A nanobody against a Parvarchaeota uL30 ribosomal protein

Target, a uL30 family ribosomal protein from Candidatus Parvarchaeota: MEKICAVRIRSIIRANASVRRAVVALNLKKQNNCVILDKNPAIIGLLRQSEGVVTYGELNKETAAKLIGRALKQRGKKVEDLNAFIDSFFEGNAKLQDIGLKNLFRMHPPRGGFGRKGKSVPFKAGGSIGYRKEKINELLNRMM

Starting nanobody: EVQLVESGGGLVQAGGSLRLSCVASGITIENQLMAWYRQPPGNERDWVATIFEDFILYADSVKGRFTVSRDNAKNTLYLQMNSLEPEDTATYYCWDNFNQIWGQGTLVTVSS

The two are predicted to dock like this:
Amino acid sequence: MEKICAVRIRSIIRANASVRRAVVALNLKKQNNCVILDKNPAIIGLLRQSEGVVTYGELNKETAAKLIGRALKQRGKKVEDLNAFIDSFFEGNAKLQDIGLKNLFRMHPPRGGFGRKGKSVPFKAGGSIGYRKEKINELLNRMM
Amino acid sequence: EVQLVESGGGLVQAGGSLRLSCVASGITIENQLMAWYRQPPGNERDWVATIFEDFILYADSVKGRFTVSRDNAKNTLYLQMNSLEPEDTATYYCWDNFNQIWGQGTLVTVSS
């Protein structure tokens, strides 16, 4: 089962109402917040609507374990076997709520910054916003 | 336990209209990210529309013909389908994002 991680990397103050609402629907009200989503057309539609302020891509198990492990530590929570939870989570057999987590990950600004063309240009054009495939994992690791 | 039950499907001639309902129990739909999907015979499920509060997105194939609404007092999501075409023939499902649940579906058949 494919997971998407999405991060809001730009302000929504100047965004139009449609973009702001999509960001709220995705639970990305604060800059540098990250959410883990199931890959499906309804979610992709919201991501495309918000691509001017959000970047996203396919989350791998290694990065998911780091994100979830970090969130557990920050909240003083423990899981007996994190790797087993990650396997079940990617299979759709476990939820973040099962280990006491909400689907909201507060991140730092990325070490090394964003792409050469900054935050207002799409990732595929050398910038930072929008779909970045598996490259989302590299960005997330720089934001922890 | 969370359940979604669709209804309102049936046989309709091309150009006609139908209104589908999705009654939810075990959740309050007012604050839920929900969607309508459809599965044409022999094909995969296709996305139709997404709703979150008063924010609605539609697939291009249904824009201007379909309208999503909800009645929070009845905990019910609606899909008003106008100007129906034979290609709209499908089983229609409602979906809840947080619980990742589907209803059992309601069949819509549009005859030419």
């Amino acid at each position: 089962m494919e997971k998407i991680c999405a991060v809001r990397i730009r302000s929504i103050i100047r965004a139009n109402a449609s973009v702001r609402r999509a960001v709220v629907a995705l639970n990305l009200k604060k800059q540098n917040n990250c959410v883990i989503l199931d890959k499906n057309p309804a979610i992709i539609g919201l991501l495309r609507q918000s691509e001017g302020v959000v970047t996203y891509g396919e989350l791998n198990k290694e990065t998911a374990a780091k994100l979830i492990g970090r969130a557990l530590k920050q909240r003083g929570k423990k899981v007996e076997d994190l790797n087993a939870f990650i396997d079940s989570f990617f299979e759709g057999n476990a939820k973040l709520q099962d280990i006491g987590l909400k689907n909201l990950f507060r991140m730092h600004p990325p070490r090394g910054g964003f792409g050469r063309k900054g935050k207002s240009v799409p990732f595929k054009a050398g910038g930072s916003i929008g779909y970045r495939k598996e490259k989302i994992n590299e960005l997330l690791n720089r934001m922890m | 336990e969370v359940q979604l039950v669709e209804s309102g499907g049936g046989l309709v001639q091309a150009g006609g209209s139908l209104r589908l309902s999705c009654v939810a129990s075990g959740i309050t739909i007012e604050n839920q990210l929900m969607a309508w999907y459809r599965q044409p015979p022999g094909n995969e499920r296709d996305w139709v529309a997404t709703i979150f509060e008063d924010f609605i997105l539609y697939a291009d194939s249904v824009k201007g013909r379909f309208t999503v609404s909800r009645d929070n007092a009845k905990n019910t999501l609606y899909l008003q389908m106008n100007s129906l075409e034979p290609e709209d023939t499908a089983t229609y499902y409602c979906w809840d994002n947080f619980n990742q649940i589907w209803g059992q579906g309601t069949l819509v058949t549009v005859s030419s």

The site centers on two helical stretches of the target, one bearing Arg21, Val24 and Ala25, the other Pro41, Ala42 and Leu46, with Asp38 and Asn40 alongside. The binder initially covers the helices with Leu33, CDR2 and framework aromatics, while its CDR3 reaches Asp38 and Asn40. Residues are numbered sequentially along each chain, without an antibody numbering scheme.

All structures and binding changes here are computed, and none has been measured. Each mutant is built on and compared with the parent sequence, the best design up to that point.

1. Predicted affinity for the Phe98Arg mutant stays about the same. This CDR3 residue grazes target Lys95 as phenylalanine and target Gln97 as arginine, so it probably lies too far out for its charge to matter here. The binder's Leu57 contact and Gln100 hydrogen bond disappear at no evident cost. The parent sequence is kept.

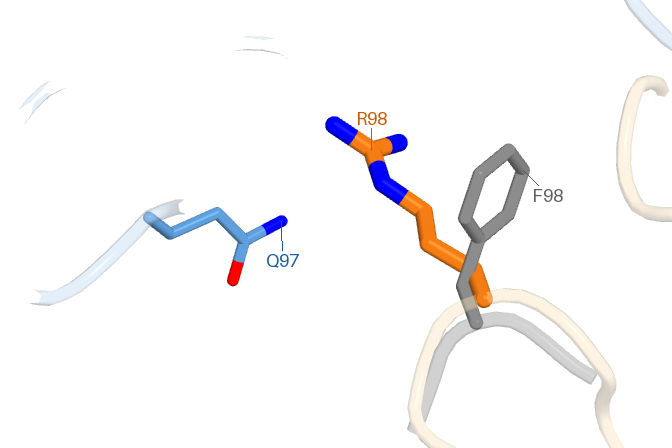
Phe98Arg near target Gln97, with the old side chain gray, the new one orange and target residues blue. Here and below, any dashes link polar atoms that lie close in one sampled model; a bond that most other predictions lack is treated as absent in the text.

2. With Leu33Phe + Phe52Trp + Phe55Tyr + Leu57Gln, the binder is expected to bind worse, and it has no reliable placement on the target. In the parent sequence, binder Leu33, Phe55 and Leu57 gather around target Leu46, while Phe52 covers target Val24 and Ala25. Added bulk and polarity may disturb this hydrophobic cluster, but no single replacement can be blamed. All are dropped.

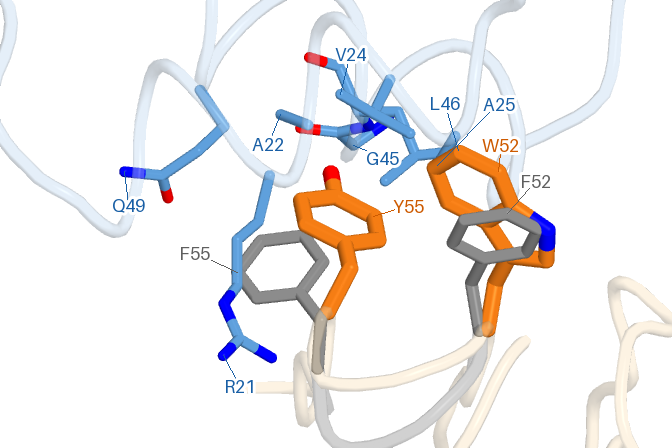
Phe55Tyr and Phe52Trp laid onto the parent pose, near target Arg21, Val24, Ala25 and Leu46.

3. Carrying Asn97Ser + Phe98Leu, the binder is predicted to be weaker than the parent sequence, and its position becomes uncertain. The original CDR3 residues only brush target Ile43 and Lys95, respectively, so their contacts do not explain the loss. The smaller side chains might support the loop less well. Neither is kept.

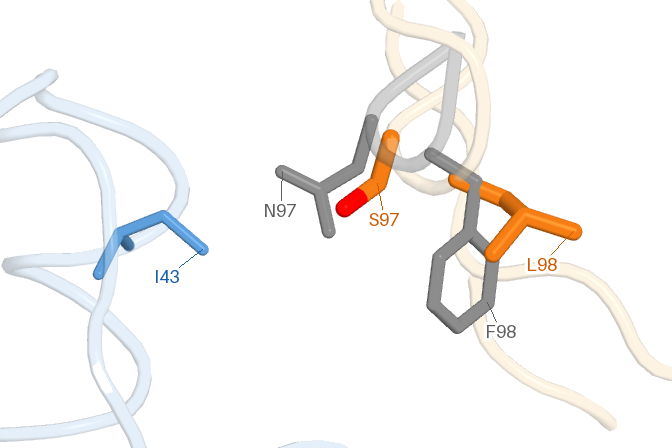
Phe98Leu and Asn97Ser near target Ile43.

4. Modelled binding strength for Ala35Met + Asp54Ala seems level with the parent sequence. Binder Ala35 hardly reaches target Ala42, whereas the longer methionine rests against target Asn40 and Ile43. Alanine at 54 gives up the salt bridge to target Arg21. The binder also shifts, trading several framework contacts. Gains and losses may cancel, or both replacements may matter little. The parent sequence stands.

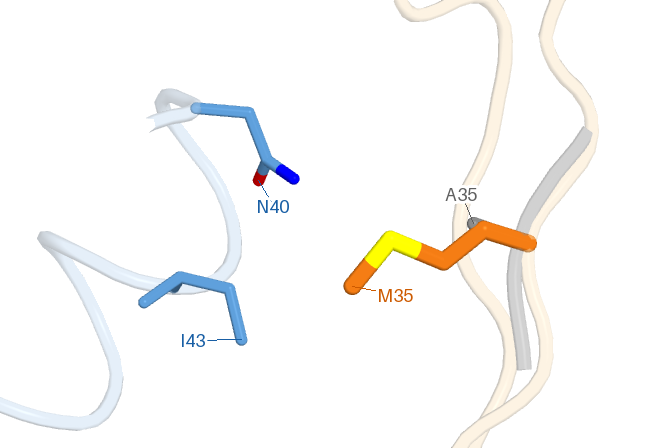
Ala35Met near target Asn40 and Ile43, with the old binder laid onto the new pose.

5. Predicted affinity for Thr50Phe drops sharply, and no dependable binding mode remains. Binder Thr50, in CDR2, sits just within reach of target Ala42. A phenyl ring probably cannot fit in that gap without pushing the helix away, so a light contact need not mean spare room. Threonine stays.

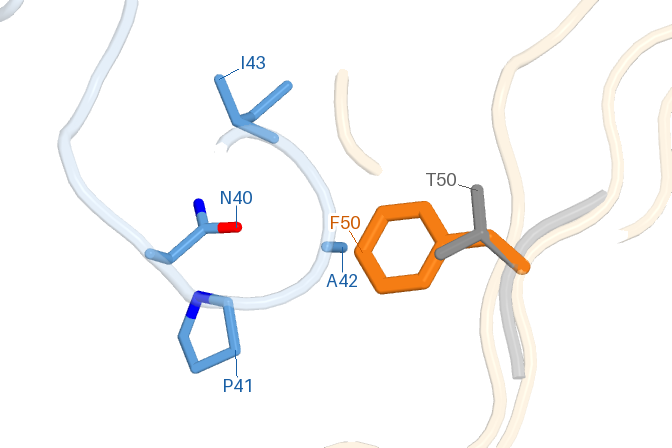
Thr50Phe laid onto the parent pose, near target Asn40, Pro41, Ala42 and Ile43.

6. With Phe55Tyr + Gln100Leu, the binder is expected to bind far better. Binder Phe55 lies against target Ser18, Arg21, Ala22 and Leu46; tyrosine keeps Leu46 and hydrogen-bonds to the backbone of target Ala42. Binder Gln100 hydrogen-bonds to target Asp38, whereas leucine nestles against target Ile36, Phe89 and Asn103, a largely nonpolar patch suited to an aliphatic side chain. The pose shifts, bringing binder Val2 to target Gln97 and binder Thr50 onto target Ala42. Either replacement could contribute, and this mutant becomes the parent sequence.

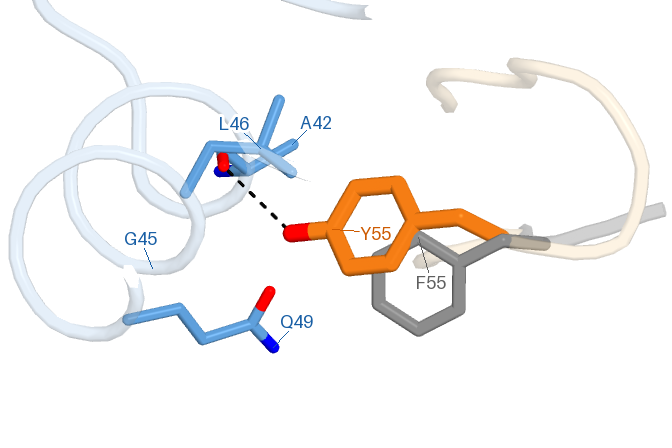
Phe55Tyr near target Ala42, Gly45, Leu46 and Gln49, with the old binder laid onto the new pose.

7. Carrying Leu33Ser + Phe52Met, the binder is predicted to be much weaker and finds no convincing position. In the parent sequence, binder Leu33 meets target Ile43 and Leu46, and Phe52 spans target Arg21, Val24 and Ala25. Serine removes nonpolar surface and methionine exchanges a flat ring for a flexible chain, either of which could loosen the fit. Both are discarded.

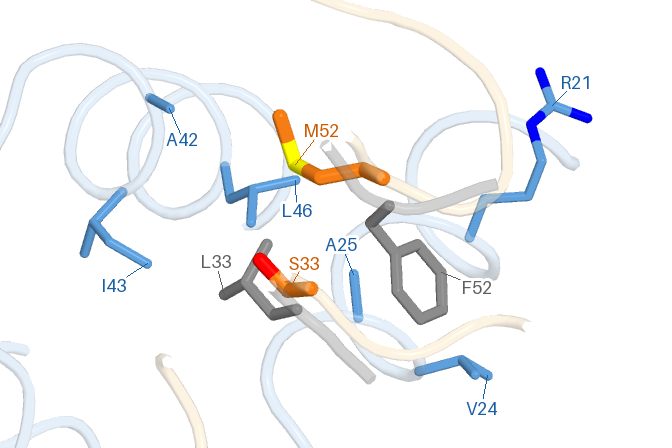
Phe52Met and Leu33Ser near target Arg21, Val24, Ala25, Ile43 and Leu46.

8. Computed binding strength for Phe52Asp is far below that of the parent sequence, with no trustworthy pose. Target Arg21 might seem a partner for aspartate, but the binder's ring also covers target Val24 and Ala25. A short, charged side chain would leave those bare and be costly to bury. Phenylalanine stays.

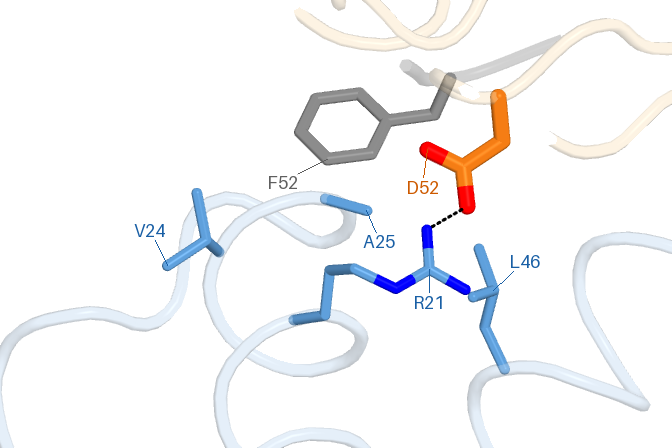
Phe52Asp near target Arg21, Val24, Ala25 and Leu46.

9. Predicted affinity for Leu33Arg falls steeply, and the complex is no longer well defined. Binder Leu33, in CDR1, touches target Ile43 and Leu46, neither of which can compensate a buried charge. Arginine is probably both too long and too polar for this spot, and it is not retained.

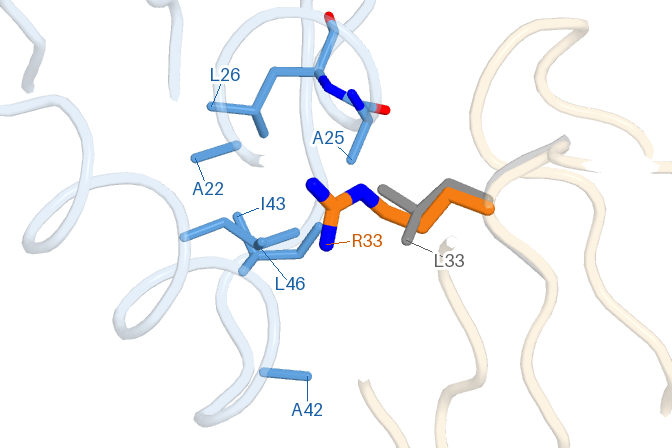
Leu33Arg laid onto the parent pose, near target Ala25, Leu26, Ile43 and Leu46.

10. With Tyr55Phe + Leu57His, the binder should bind about equally well, according to the prediction. Phenylalanine loses the hydrogen bond to the backbone of target Ala42 but still lies against that residue and target Leu46. Histidine only skims Ala42, where leucine covers both it and target Pro41. Unless histidine is compensating, the tyrosine hydroxyl adds little, which points toward Leu100 as the main gain in mutant 6. The parent sequence is unchanged.

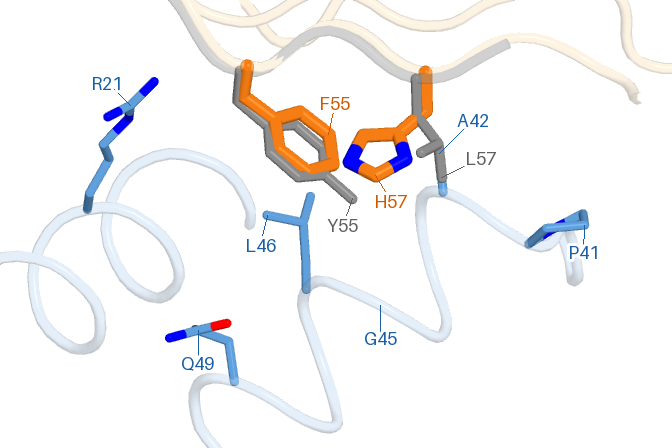
Tyr55Phe and Leu57His near target Pro41, Ala42 and Leu46.

11. Carrying Leu57Arg, the binder is predicted to be stronger than the parent sequence. Arginine keeps leucine's contact with target Ala42 but loses target Pro41, and elsewhere binder Trp102 settles against target Gly92. No salt bridge appears, so the contacts do not readily explain the gain. This CDR2 position may be exposed enough to leave the charge in water. Arg57 is carried forward.

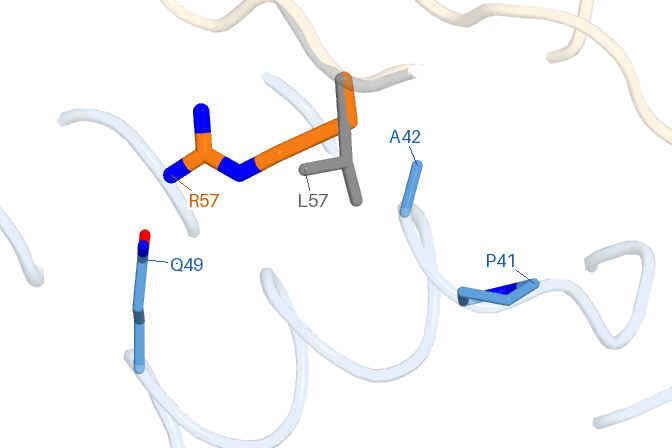
Leu57Arg near target Pro41, Ala42 and Gln49.

12. Modelled binding strength for Leu33Tyr + Leu100Arg is much lower than for the parent sequence, and the binder cannot be placed reliably. Both leucines make hydrophobic contacts, Leu33 with target Leu46 and Leu100 with target Ile36 and Phe89, next to Asn103. A bulky phenol at the first or a charge at the second could account for the loss. Neither is adopted.

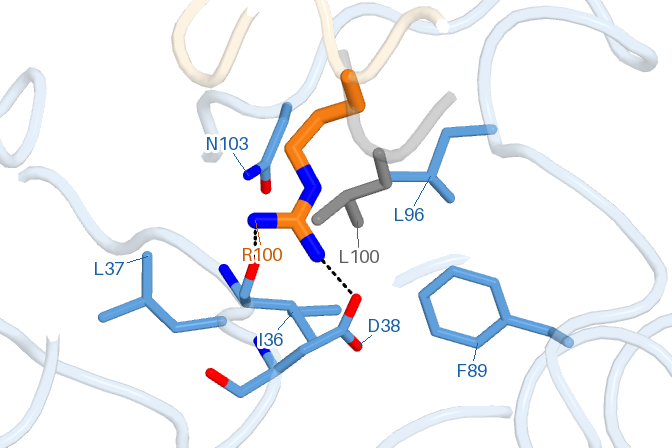
Leu100Arg near target Ile36, Asp38, Phe89 and Asn103.

13. Predicted affinity for Asn97Gln + Phe98Arg + Asn99Glu + Leu100Ile goes up. Where binder Asn97 makes only glancing contacts, the longer glutamine hydrogen-bonds to target Asn40 and leans on target Ile43. Arg98 retains phenylalanine's contact with target Asn27 and its backbone hydrogen bond to target Asn103, adding a hydrogen bond to Asn27 and contact with target Ala25. Glu99 stays peripheral, and Ile100 occupies the same patch as leucine. The new hydrogen bonds plausibly help, though no replacement is isolated, and Phe98Arg alone was neutral in the earlier pose. All four enter the parent sequence.

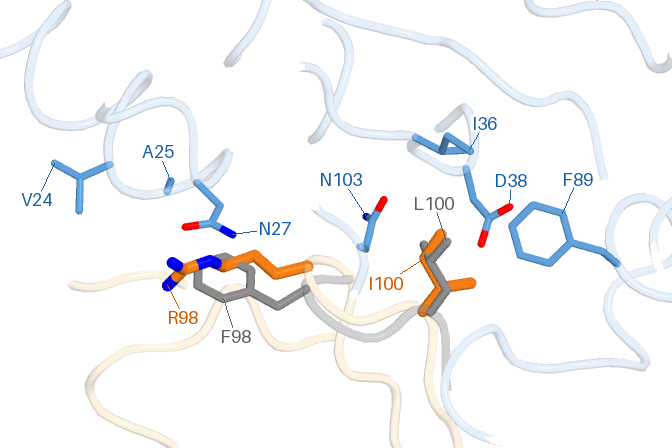
Leu100Ile and Phe98Arg near target Ala25, Asn27, Ile36, Phe89 and Asn103.

14. With Ile100Thr, the binder is expected to bind worse. Threonine is branched like isoleucine but smaller and polar; it keeps target Asn103 and loses target Ile36 and Phe89. Nearby hydrogen bonds rearrange, with binder Tyr37 gaining one to target Asp38 and binder Gln97 exchanging target Asn40 for the Ile36 backbone. This lone replacement supports the inference that position 100 needs to cover the nonpolar patch. Isoleucine stays.

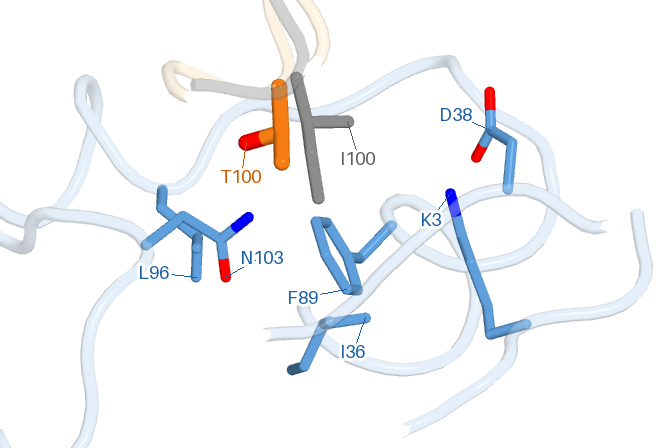
Ile100Thr near target Ile36, Asp38, Phe89 and Asn103.

15. Carrying Leu33Asp + Thr50Glu + Phe52Trp + Tyr55Phe, the binder is predicted to be far weaker, with no credible docked position. The acids replace binder residues lying against target Ala25 and Leu46 (Leu33) and target Ala42 (Thr50), so buried charge is a likely cause. Tryptophan may also crowd target Val24 and Ala25. Tyr55Phe removes a hydrogen bond but was tolerated in mutant 10. The effects cannot be separated, and the parent sequence is kept.

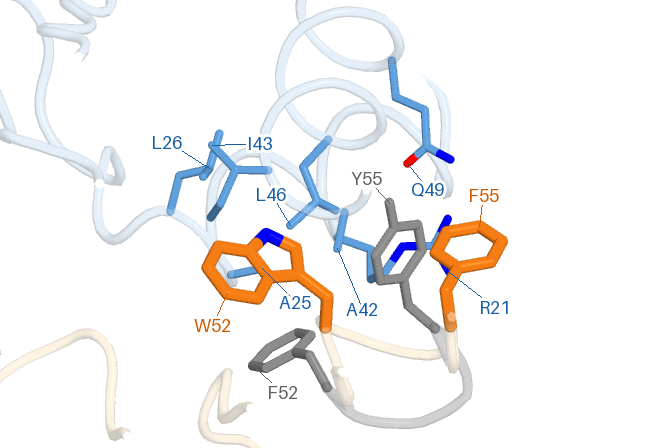
Phe52Trp and Tyr55Phe laid onto the parent pose, near target Arg21, Ala25, Ala42 and Leu46.

The best design overall is mutant 13, which differs from the start by Phe55Tyr + Leu57Arg + Asn97Gln + Phe98Arg + Asn99Glu + Gln100Ile. It is predicted to bind far better than the starting nanobody, and its interface is modelled with confidence.

Final nanobody: EVQLVESGGGLVQAGGSLRLSCVASGITIENQLMAWYRQPPGNERDWVATIFEDYIRYADSVKGRFTVSRDNAKNTLYLQMNSLEPEDTATYYCWDQREIIWGQGTLVTVSS

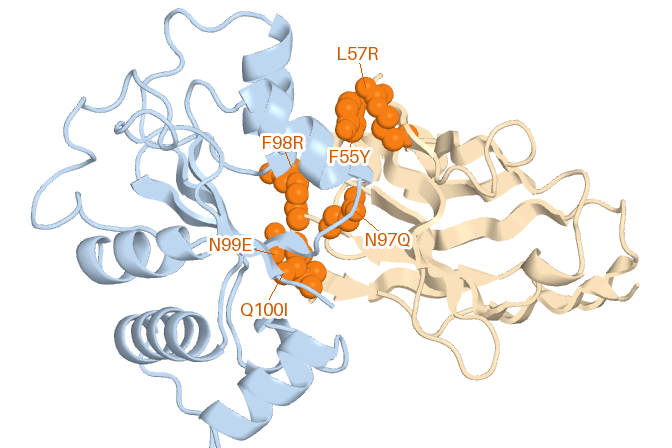
The final complex, with the target pale blue, the binder pale orange and side chains that differ from the start as orange spheres.

The predictions favor a binder that covers two nonpolar areas of this target. On the helices, they favor Leu33 against target Ala25 and Leu46, Phe52 over target Val24 and Ala25, and a small residue such as Thr50 against target Ala42. Every mutant altering these positions fares worse, although only Leu33Arg, Phe52Asp and Thr50Phe are tested alone. At the second area, target Ile36 and Phe89, they favor leucine or isoleucine at binder position 100.

Around these anchors, binder position 55 appears to accept tyrosine or phenylalanine against target Leu46, and arginine is preferred to leucine at 57. Binder Gln97 and Arg98, favored as part of a group, offer hydrogen bonds to target Asn40 and Asn27. The salt bridge from binder Asp54 to target Arg21 persists, but its value is unproven. The predictions argue against charge at binder positions 33 and 52, a large ring at 50, and a small polar side chain at 100.